Biochemist: What surface does this 69-residue minibinder cover on its target, a bacterial nitroreductase domain-containing protein?

Target: MPLIVAVQDPATVRQLSHMNAQVIGNDSDPYYGAPTVLVILAERSRRTYLLDGAAVMTTLVNAAHAVGLGSCWIHRAKEMFESEEGKALLQKWGIEGDYEGIGQVILGYPAGPAPEPAPRKENYVIRV

Starting binder: SERERRQRRMNAALEVILAIARLDYARLRGLSPDEAHLRVILVTPAGEPAGEFVASPATRAEVRRRLRQ

Backbone model:
Amino acid sequence: MPLIVAVQDPATVRQLSHMNAQVIGNDSDPYYGAPTVLVILAERSRRTYLLDGAAVMTTLVNAAHAVGLGSCWIHRAKEMFESEEGKALLQKWGIEGDYEGIGQVILGYPAGPAPEPAPRKENYVIRV
Amino acid sequence: SERERRQRRMNAALEVILAIARLDYARLRGLSPDEAHLRVILVTPAGEPAGEFVASPATRAEVRRRLRQ
């Protein structure tokens, strides 16, 4: 069964942001200042754990939309929680077992104008 | 304060989000609502777990009402 860690503490949010950015070696805030981060983890012993984790991520994003919140799926959770700092966080949260970071969902209200949508790619659906 | 009011709204929204996600996950996995559990850990302002709970199923009517809002 997937596990959700709901983080609203600003210091822990900043810690997670820094850990995420360090996976690719930069100092940008991958959470865009969002006040709430949902961390999704799944136990590797389940054969379908990646699909189960992704399903939970998707339901969270859709649920956020349904209640009028902004949300975004954030990558690099696997690498975050393979690090020594990430392992220490799992221990601090009382999480035992072989859990893999699946992803994060940031929640918040938009701070400014909505970003422009990316242009649609032509013919991205191939009919055979 | 406005900050406290915004935080209370975010917390209320989070409870609804978790209830909806639990039911949708149960549907995707072919589980009954009573068998579907999502473990949730809340992290306090001090960075400590405030508690762990299995997201309780909302009543079907309550979830539907929240979805229509």

Structural biologist: A largely hydrophobic face and a neighboring strand edge. The binder's first helix lies across target Leu60, Ala63, Val67 and Leu69, while its strand pairs with the backbone of target Ile4 and Ala6. All structures and binding effects here are computed, not measured. Each variant is compared with the reference, the best design so far.

Biochemist: What is the expected outcome of T44S?

Structural biologist: Likely comparable to the starting design, which remains the reference. Binder loop residue 44 only grazes target Asp9 either way, so threonine's methyl group seems dispensable.

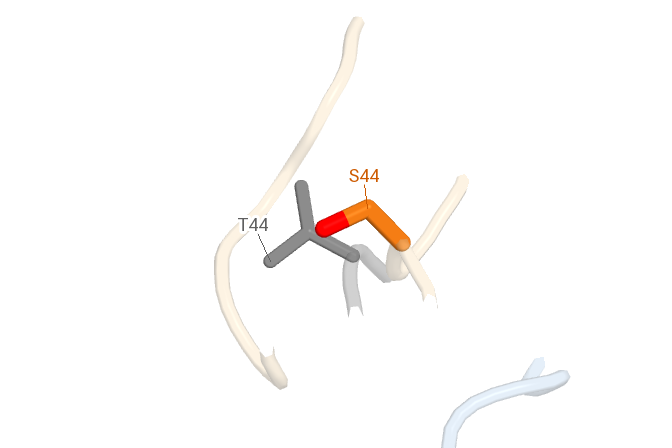
T44S, with the old side chain gray and the new orange; target residues, blue in other close-ups, are too distant to appear. Each close-up shows one of several predicted models, with close polar atoms joined by dashes; the text goes by what most predictions agree on, which may be fewer bonds.

Biochemist: Would A21V+L28G+V40M outcompete the reference?

Structural biologist: Plausibly not; they look evenly matched. On the binder helix, Val21 keeps alanine's contacts with target Thr59 and Leu60, while Gly28 gives up only glancing ones. In the strand, Met40 packs against target Ile4 and Ala6, but binder Leu18 loses Ile4, perhaps cancelling the gain.

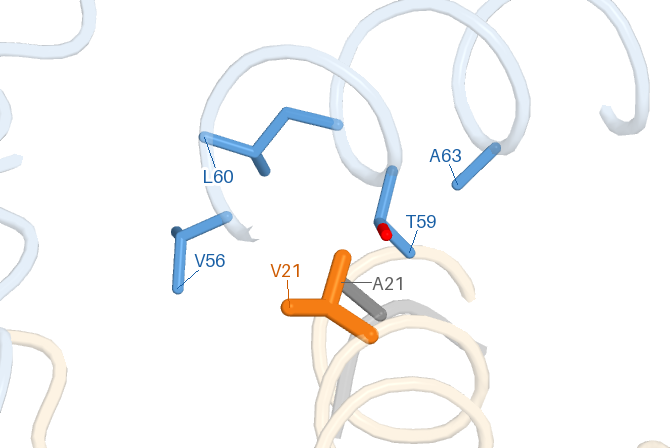
A21V beside target Val56, Thr59, Leu60 and Ala63.

Biochemist: Does R29D reduce binding?

Structural biologist: No, predicted binding holds. Binder helix residue Arg29 forms a salt bridge with target Asp52 but sits near the positive target Arg46. Aspartate contacts neither, so an attraction and a repulsion may disappear together.

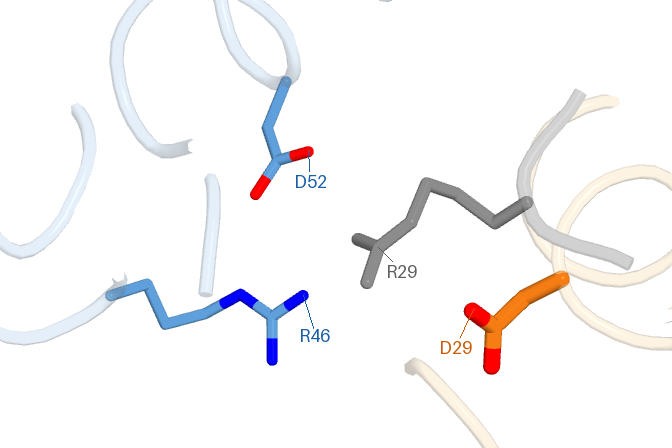
R29D with target Arg46 and Asp52.

Biochemist: Would V43R be a gain or a loss?

Structural biologist: A predicted loss. Binder strand residue Val43 nestles against target Val7 and Trp93. Arginine keeps the backbone hydrogen bond to target Ala6 but loses Val7, and the following binder loop lets go of target Lys92 and Trp93. A long, charged side chain probably suits this nonpolar patch poorly.

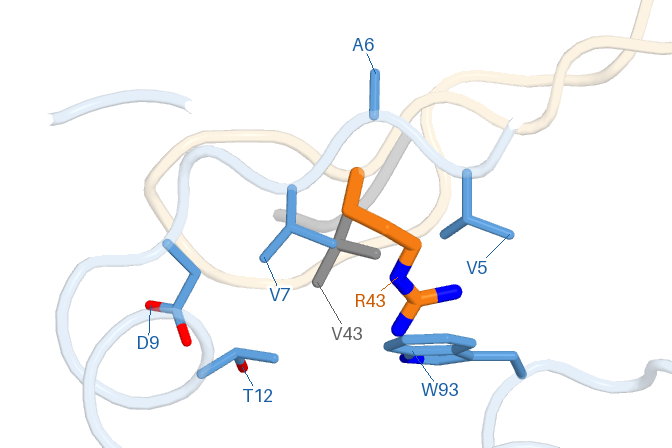
V43R among target Ala6, Val7 and Trp93.

Biochemist: What should we expect from D24R?

Structural biologist: Binding likely comparable to the reference. Either side chain rests against target Thr59 from the binder helix, suggesting that the sign of the charge matters little here.

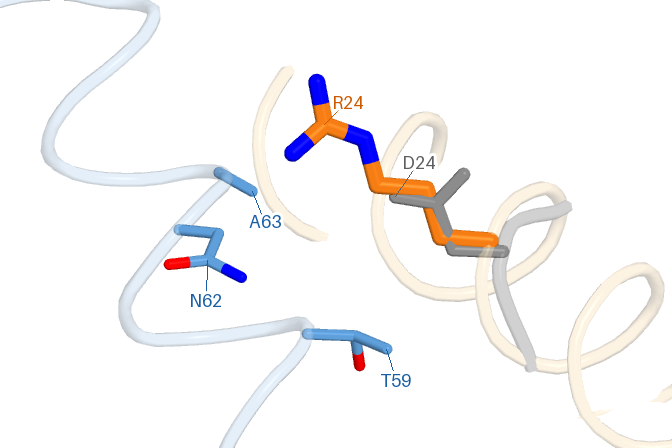
D24R near target Thr59, Asn62 and Ala63.

Biochemist: Would R29H outcompete the reference?

Structural biologist: Yes, plausibly it would, and it becomes the reference. Histidine, mostly neutral, avoids arginine's like-charge encounter with target Arg46 and still brushes target Asp52. Binder Val43 also gains a backbone hydrogen bond to target Asp9, though some helix packing is lost. Relieving repulsion cannot be the whole explanation, since aspartate also did that; histidine may be a better neighbor for the acidic Asp52.

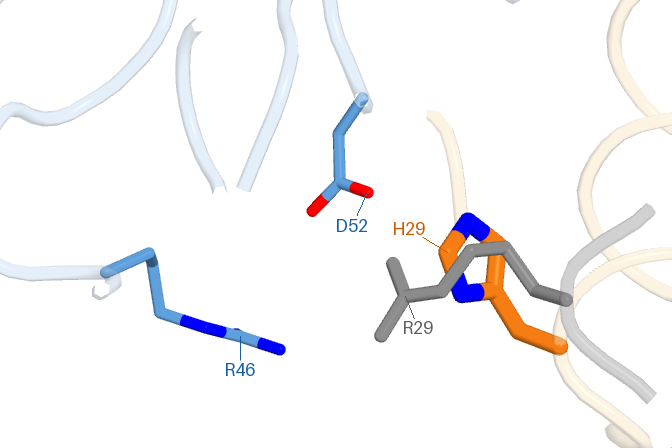
R29H with target Arg46 and Asp52.

Biochemist: Does H37Y reduce binding?

Structural biologist: Yes, it is predicted to. In a binder loop, histidine skims target Met1, whereas tyrosine packs against it. That closer contact does not explain the loss.

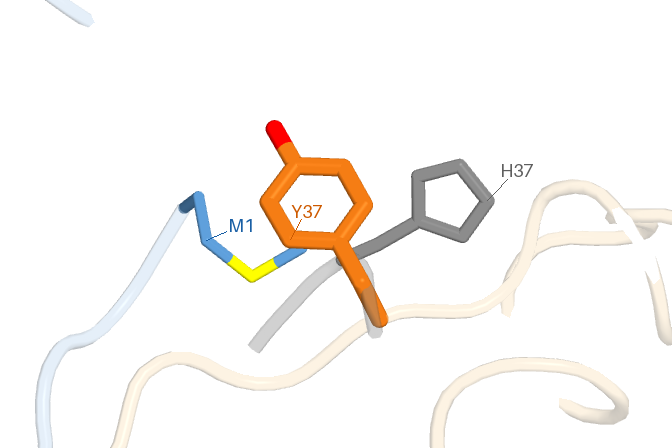
H37Y beside target Met1.

Biochemist: With R29H in place, is T44S a gain or a loss?

Structural biologist: Neither, by prediction. Both side chains just reach target Gln8 and Asp9, and binder Pro45 loses its packing on Asp9 without evident cost.

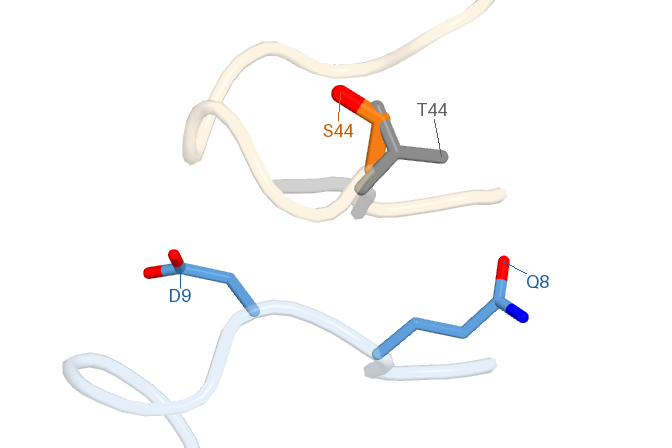
T44S near target Gln8 and Asp9.

Biochemist: How is M10F+A21N+L42I expected to fare?

Structural biologist: Likely severely impaired. Binder Phe10 keeps methionine's contacts and adds target Thr36, while binder residue 42 stays peripheral. Binder Asn21 makes hydrogen bonds to target Val56 and Thr59, but puts an amide against target Leu60, where alanine sat. Burying that polar group or accommodating the rigid phenyl ring could be costly, though neither substitution is isolated.

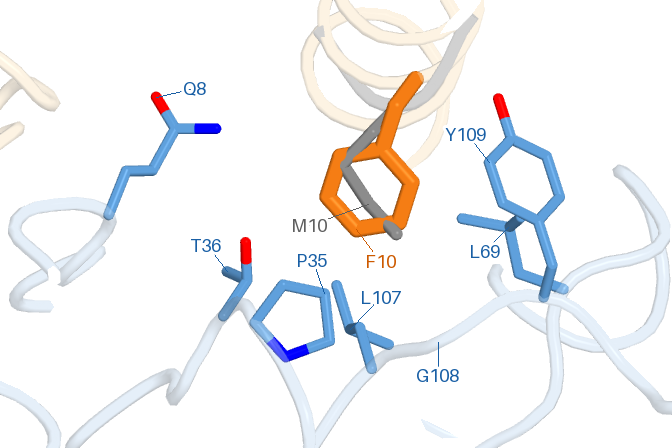
M10F among target Thr36, Leu69, Leu107 and Tyr109.

Biochemist: Would Q7L outcompete the reference?

Structural biologist: No, plausibly it would lose. This binder helix position trades a faint contact with target Gln8 for one with target Tyr109. Leucine cannot hydrogen-bond through its side chain, which may matter beside Gln8, but such light contacts are thin evidence.

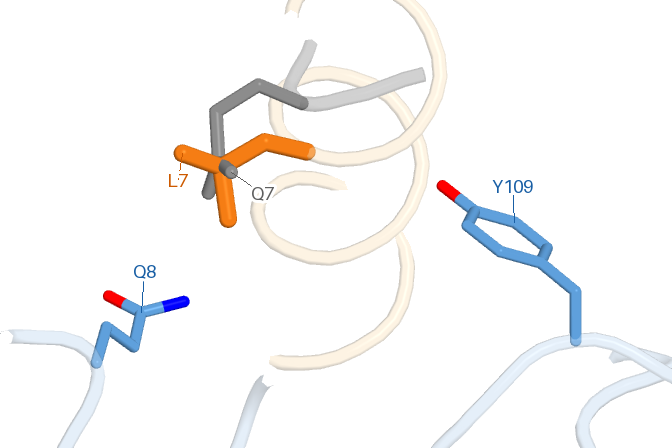
Q7L with target Gln8 and Tyr109.

Biochemist: Does I20N+L28Y+T44L reduce binding?

Structural biologist: No, modelled binding holds. Binder Asn20 sits more loosely on target Ala63 than isoleucine does, and binder Val16 loses target Val67. Binder positions 28 and 44 remain marginal despite their larger side chains. These sites appear tolerant, at least in combination.

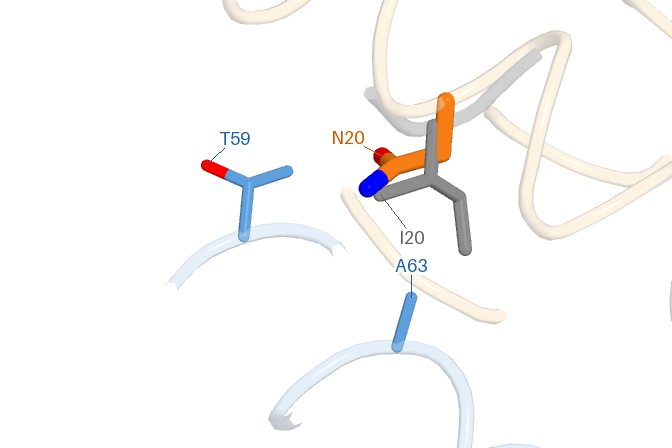
I20N beside target Thr59 and Ala63.

Biochemist: Would R9L+N11E+L14H be a gain or a loss?

Structural biologist: A large predicted loss, and the binder shifts on the target. Binder Leu9 settles against target Pro35, Leu69 and Tyr109, where arginine hardly reached, while binder Met10 loses Leu69 and Tyr109. Binder positions 11 and 14 both let go of target Gln8, forfeiting a hydrogen bond and packing, respectively. Redistributing hydrophobic residues around the helix may unseat it, but no single substitution can be blamed.

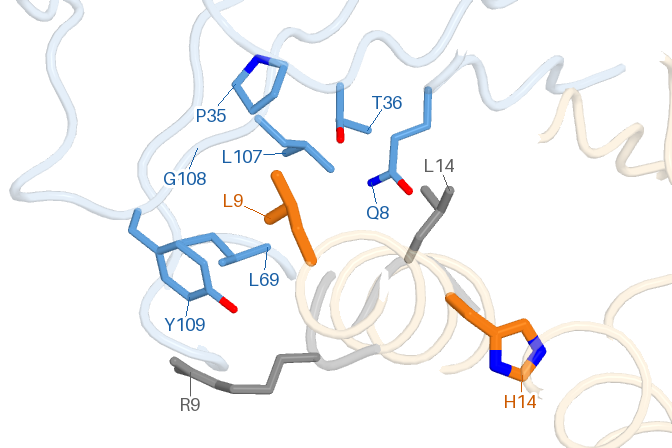
R9L and L14H, with the old binder laid onto the new pose, near target Gln8, Pro35, Leu69 and Tyr109.

Biochemist: What is the expected outcome of I17T+D24S+I41M?

Structural biologist: Likely comparable to the reference. Binder Thr17 keeps target Ala63 and Ala64 but loses Val67 and Leu107, and binder Ser24 loosens from target Thr59. Binder Met41 loses target Leu3 while preserving the strand pairing. New packing elsewhere, including binder Leu18 against target Leu38, may compensate.

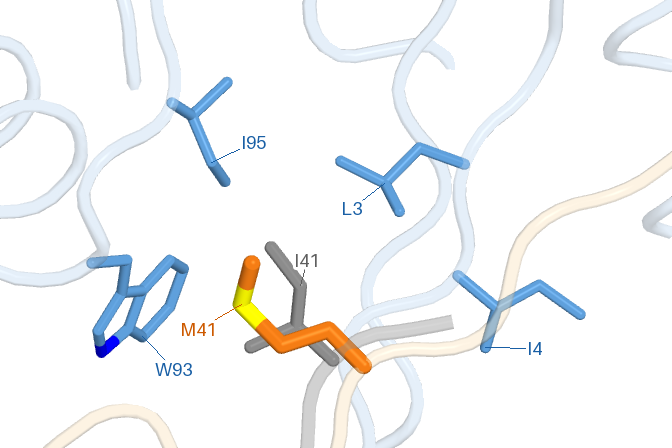
I41M among target Leu3, Ile4, Trp93 and Ile95.

Biochemist: Would L18F+R22K+V54E outcompete the reference?

Structural biologist: Yes, plausibly, and all three substitutions join R29H in the new reference. On the binder helix, Leu18 packs only against target Ile4, whereas Phe18 also reaches target Ala6, Leu38 and Leu60. Binder residues 22 and 54 make no lasting target contact before or after. A ring filling a hydrophobic hollow is therefore the likeliest explanation, although L18F is never assessed alone.

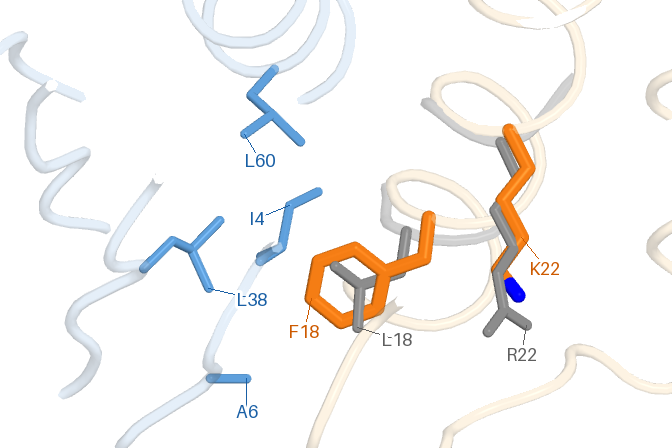
L18F and R22K, with target Ile4, Ala6, Leu38 and Leu60.

Biochemist: Does L42Y reduce binding?

Structural biologist: Yes, in the prediction. On the binder strand, tyrosine packs against target Ala6, which leucine only grazes, but binder Phe18 loses target Ile4. The two rings may compete for space.

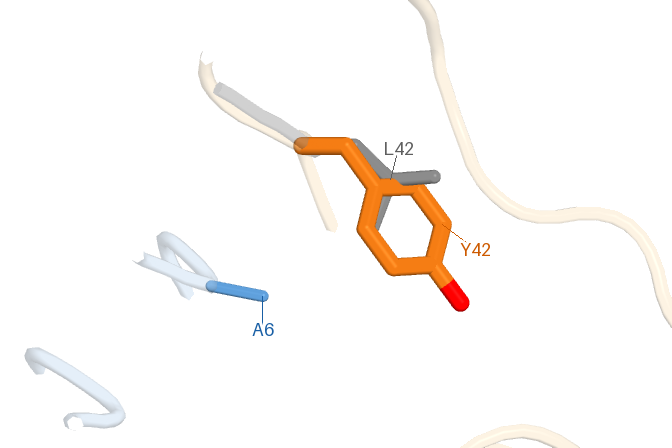
L42Y beside target Ala6.

Biochemist: Would R6K be a gain or a loss?

Structural biologist: Neither is expected. Lysine offers a similarly long, positive side chain from the binder helix and still lies against target Tyr109. Binder Asn11 loses its hydrogen bond to target Gln8 with no apparent penalty.

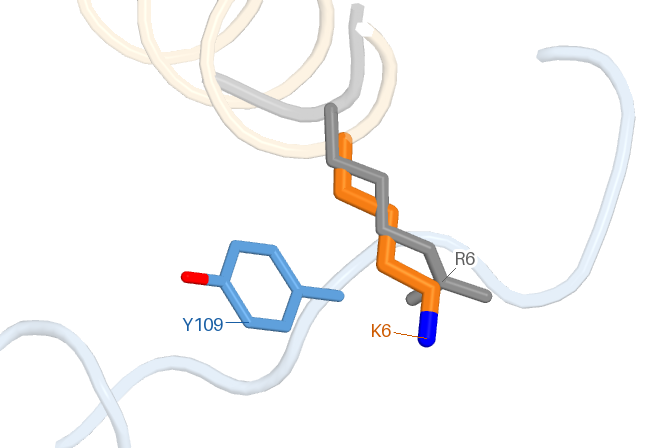
R6K beside target Tyr109.

Biochemist: How should H29R+I41V+A58D compare with the reference?

Structural biologist: Likely impaired. Binder Arg29 returns a positive charge near target Arg46, now without the salt bridge. The shorter binder Val41 keeps its backbone hydrogen bonds but loses target Leu3 and Ile95. Either change could contribute, while residue 58, in the binder's second helix, stays off the interface.

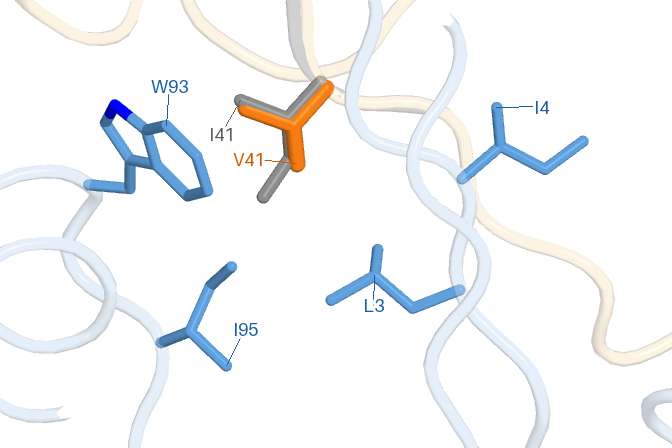
I41V among target Leu3, Ile4, Trp93 and Ile95.

Biochemist: Would A50T outcompete the reference?

Structural biologist: Plausibly not; they look evenly matched, so the reference stands. Neither side chain at this binder loop position steadily engages the target.

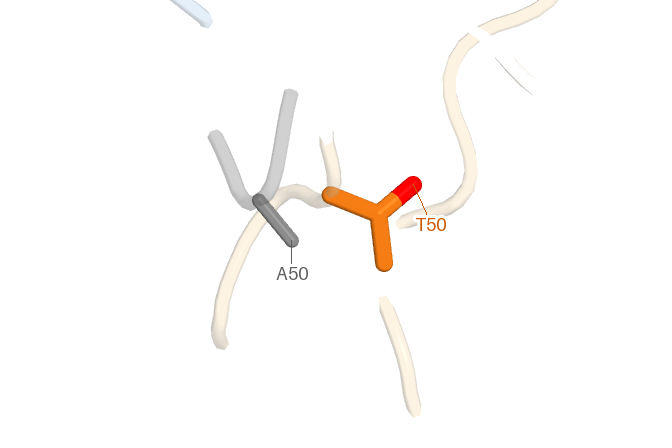
A50T, with no target residue near enough to draw.

Biochemist: Which design is best overall, and what does this target want from a binder?

Structural biologist: The best carries L18F+R22K+R29H+V54E and is predicted to bind far better than the start, with a confidently modelled interface.

Final binder: SERERRQRRMNAALEVIFAIAKLDYARLHGLSPDEAHLRVILVTPAGEPAGEFEASPATRAEVRRRLRQ

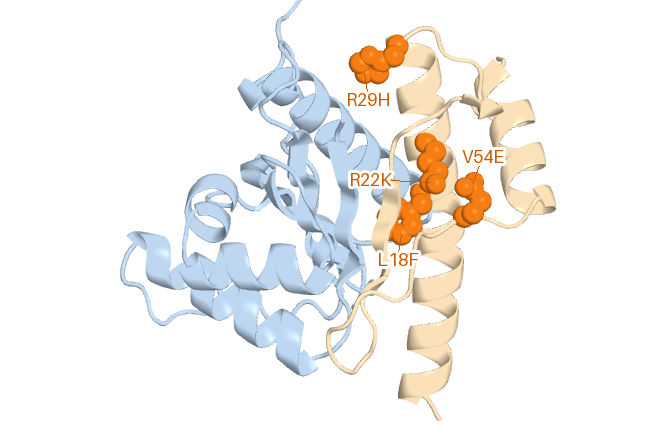
The final complex, with the target pale blue, the binder pale orange and the side chains of L18F+R22K+R29H+V54E as orange spheres.

Structural biologist: The predictions favor a hydrophobic helix face beside a paired strand. On the helix, binder Met10 covers target Leu69, Leu107 and Tyr109, binder Ile17 meets target Ala63, Ala64 and Val67, and an aromatic ring at binder position 18 spans target Ile4, Ala6, Leu38 and Leu60. Polar binder Gln7 and Asn11 hydrogen-bond to target Gln8, and histidine is preferred to arginine or aspartate at binder position 29.

Along the strand, binder residues 39, 41 and 43 pair with the backbone of target Ile4 and Ala6. The predictions favor a nonpolar side chain at 41 long enough to reach target Ile95, and valine at 43 against target Val7 and Trp93.

They disfavor arginine at binder position 43, tyrosine at 37 or 42, and leucine at 7. Polar residues at 14 or 21 deserve caution too, though that evidence comes from combined substitutions. Extra contact alone is a poor guide, since several variants touch more of the target locally yet are predicted to bind less well.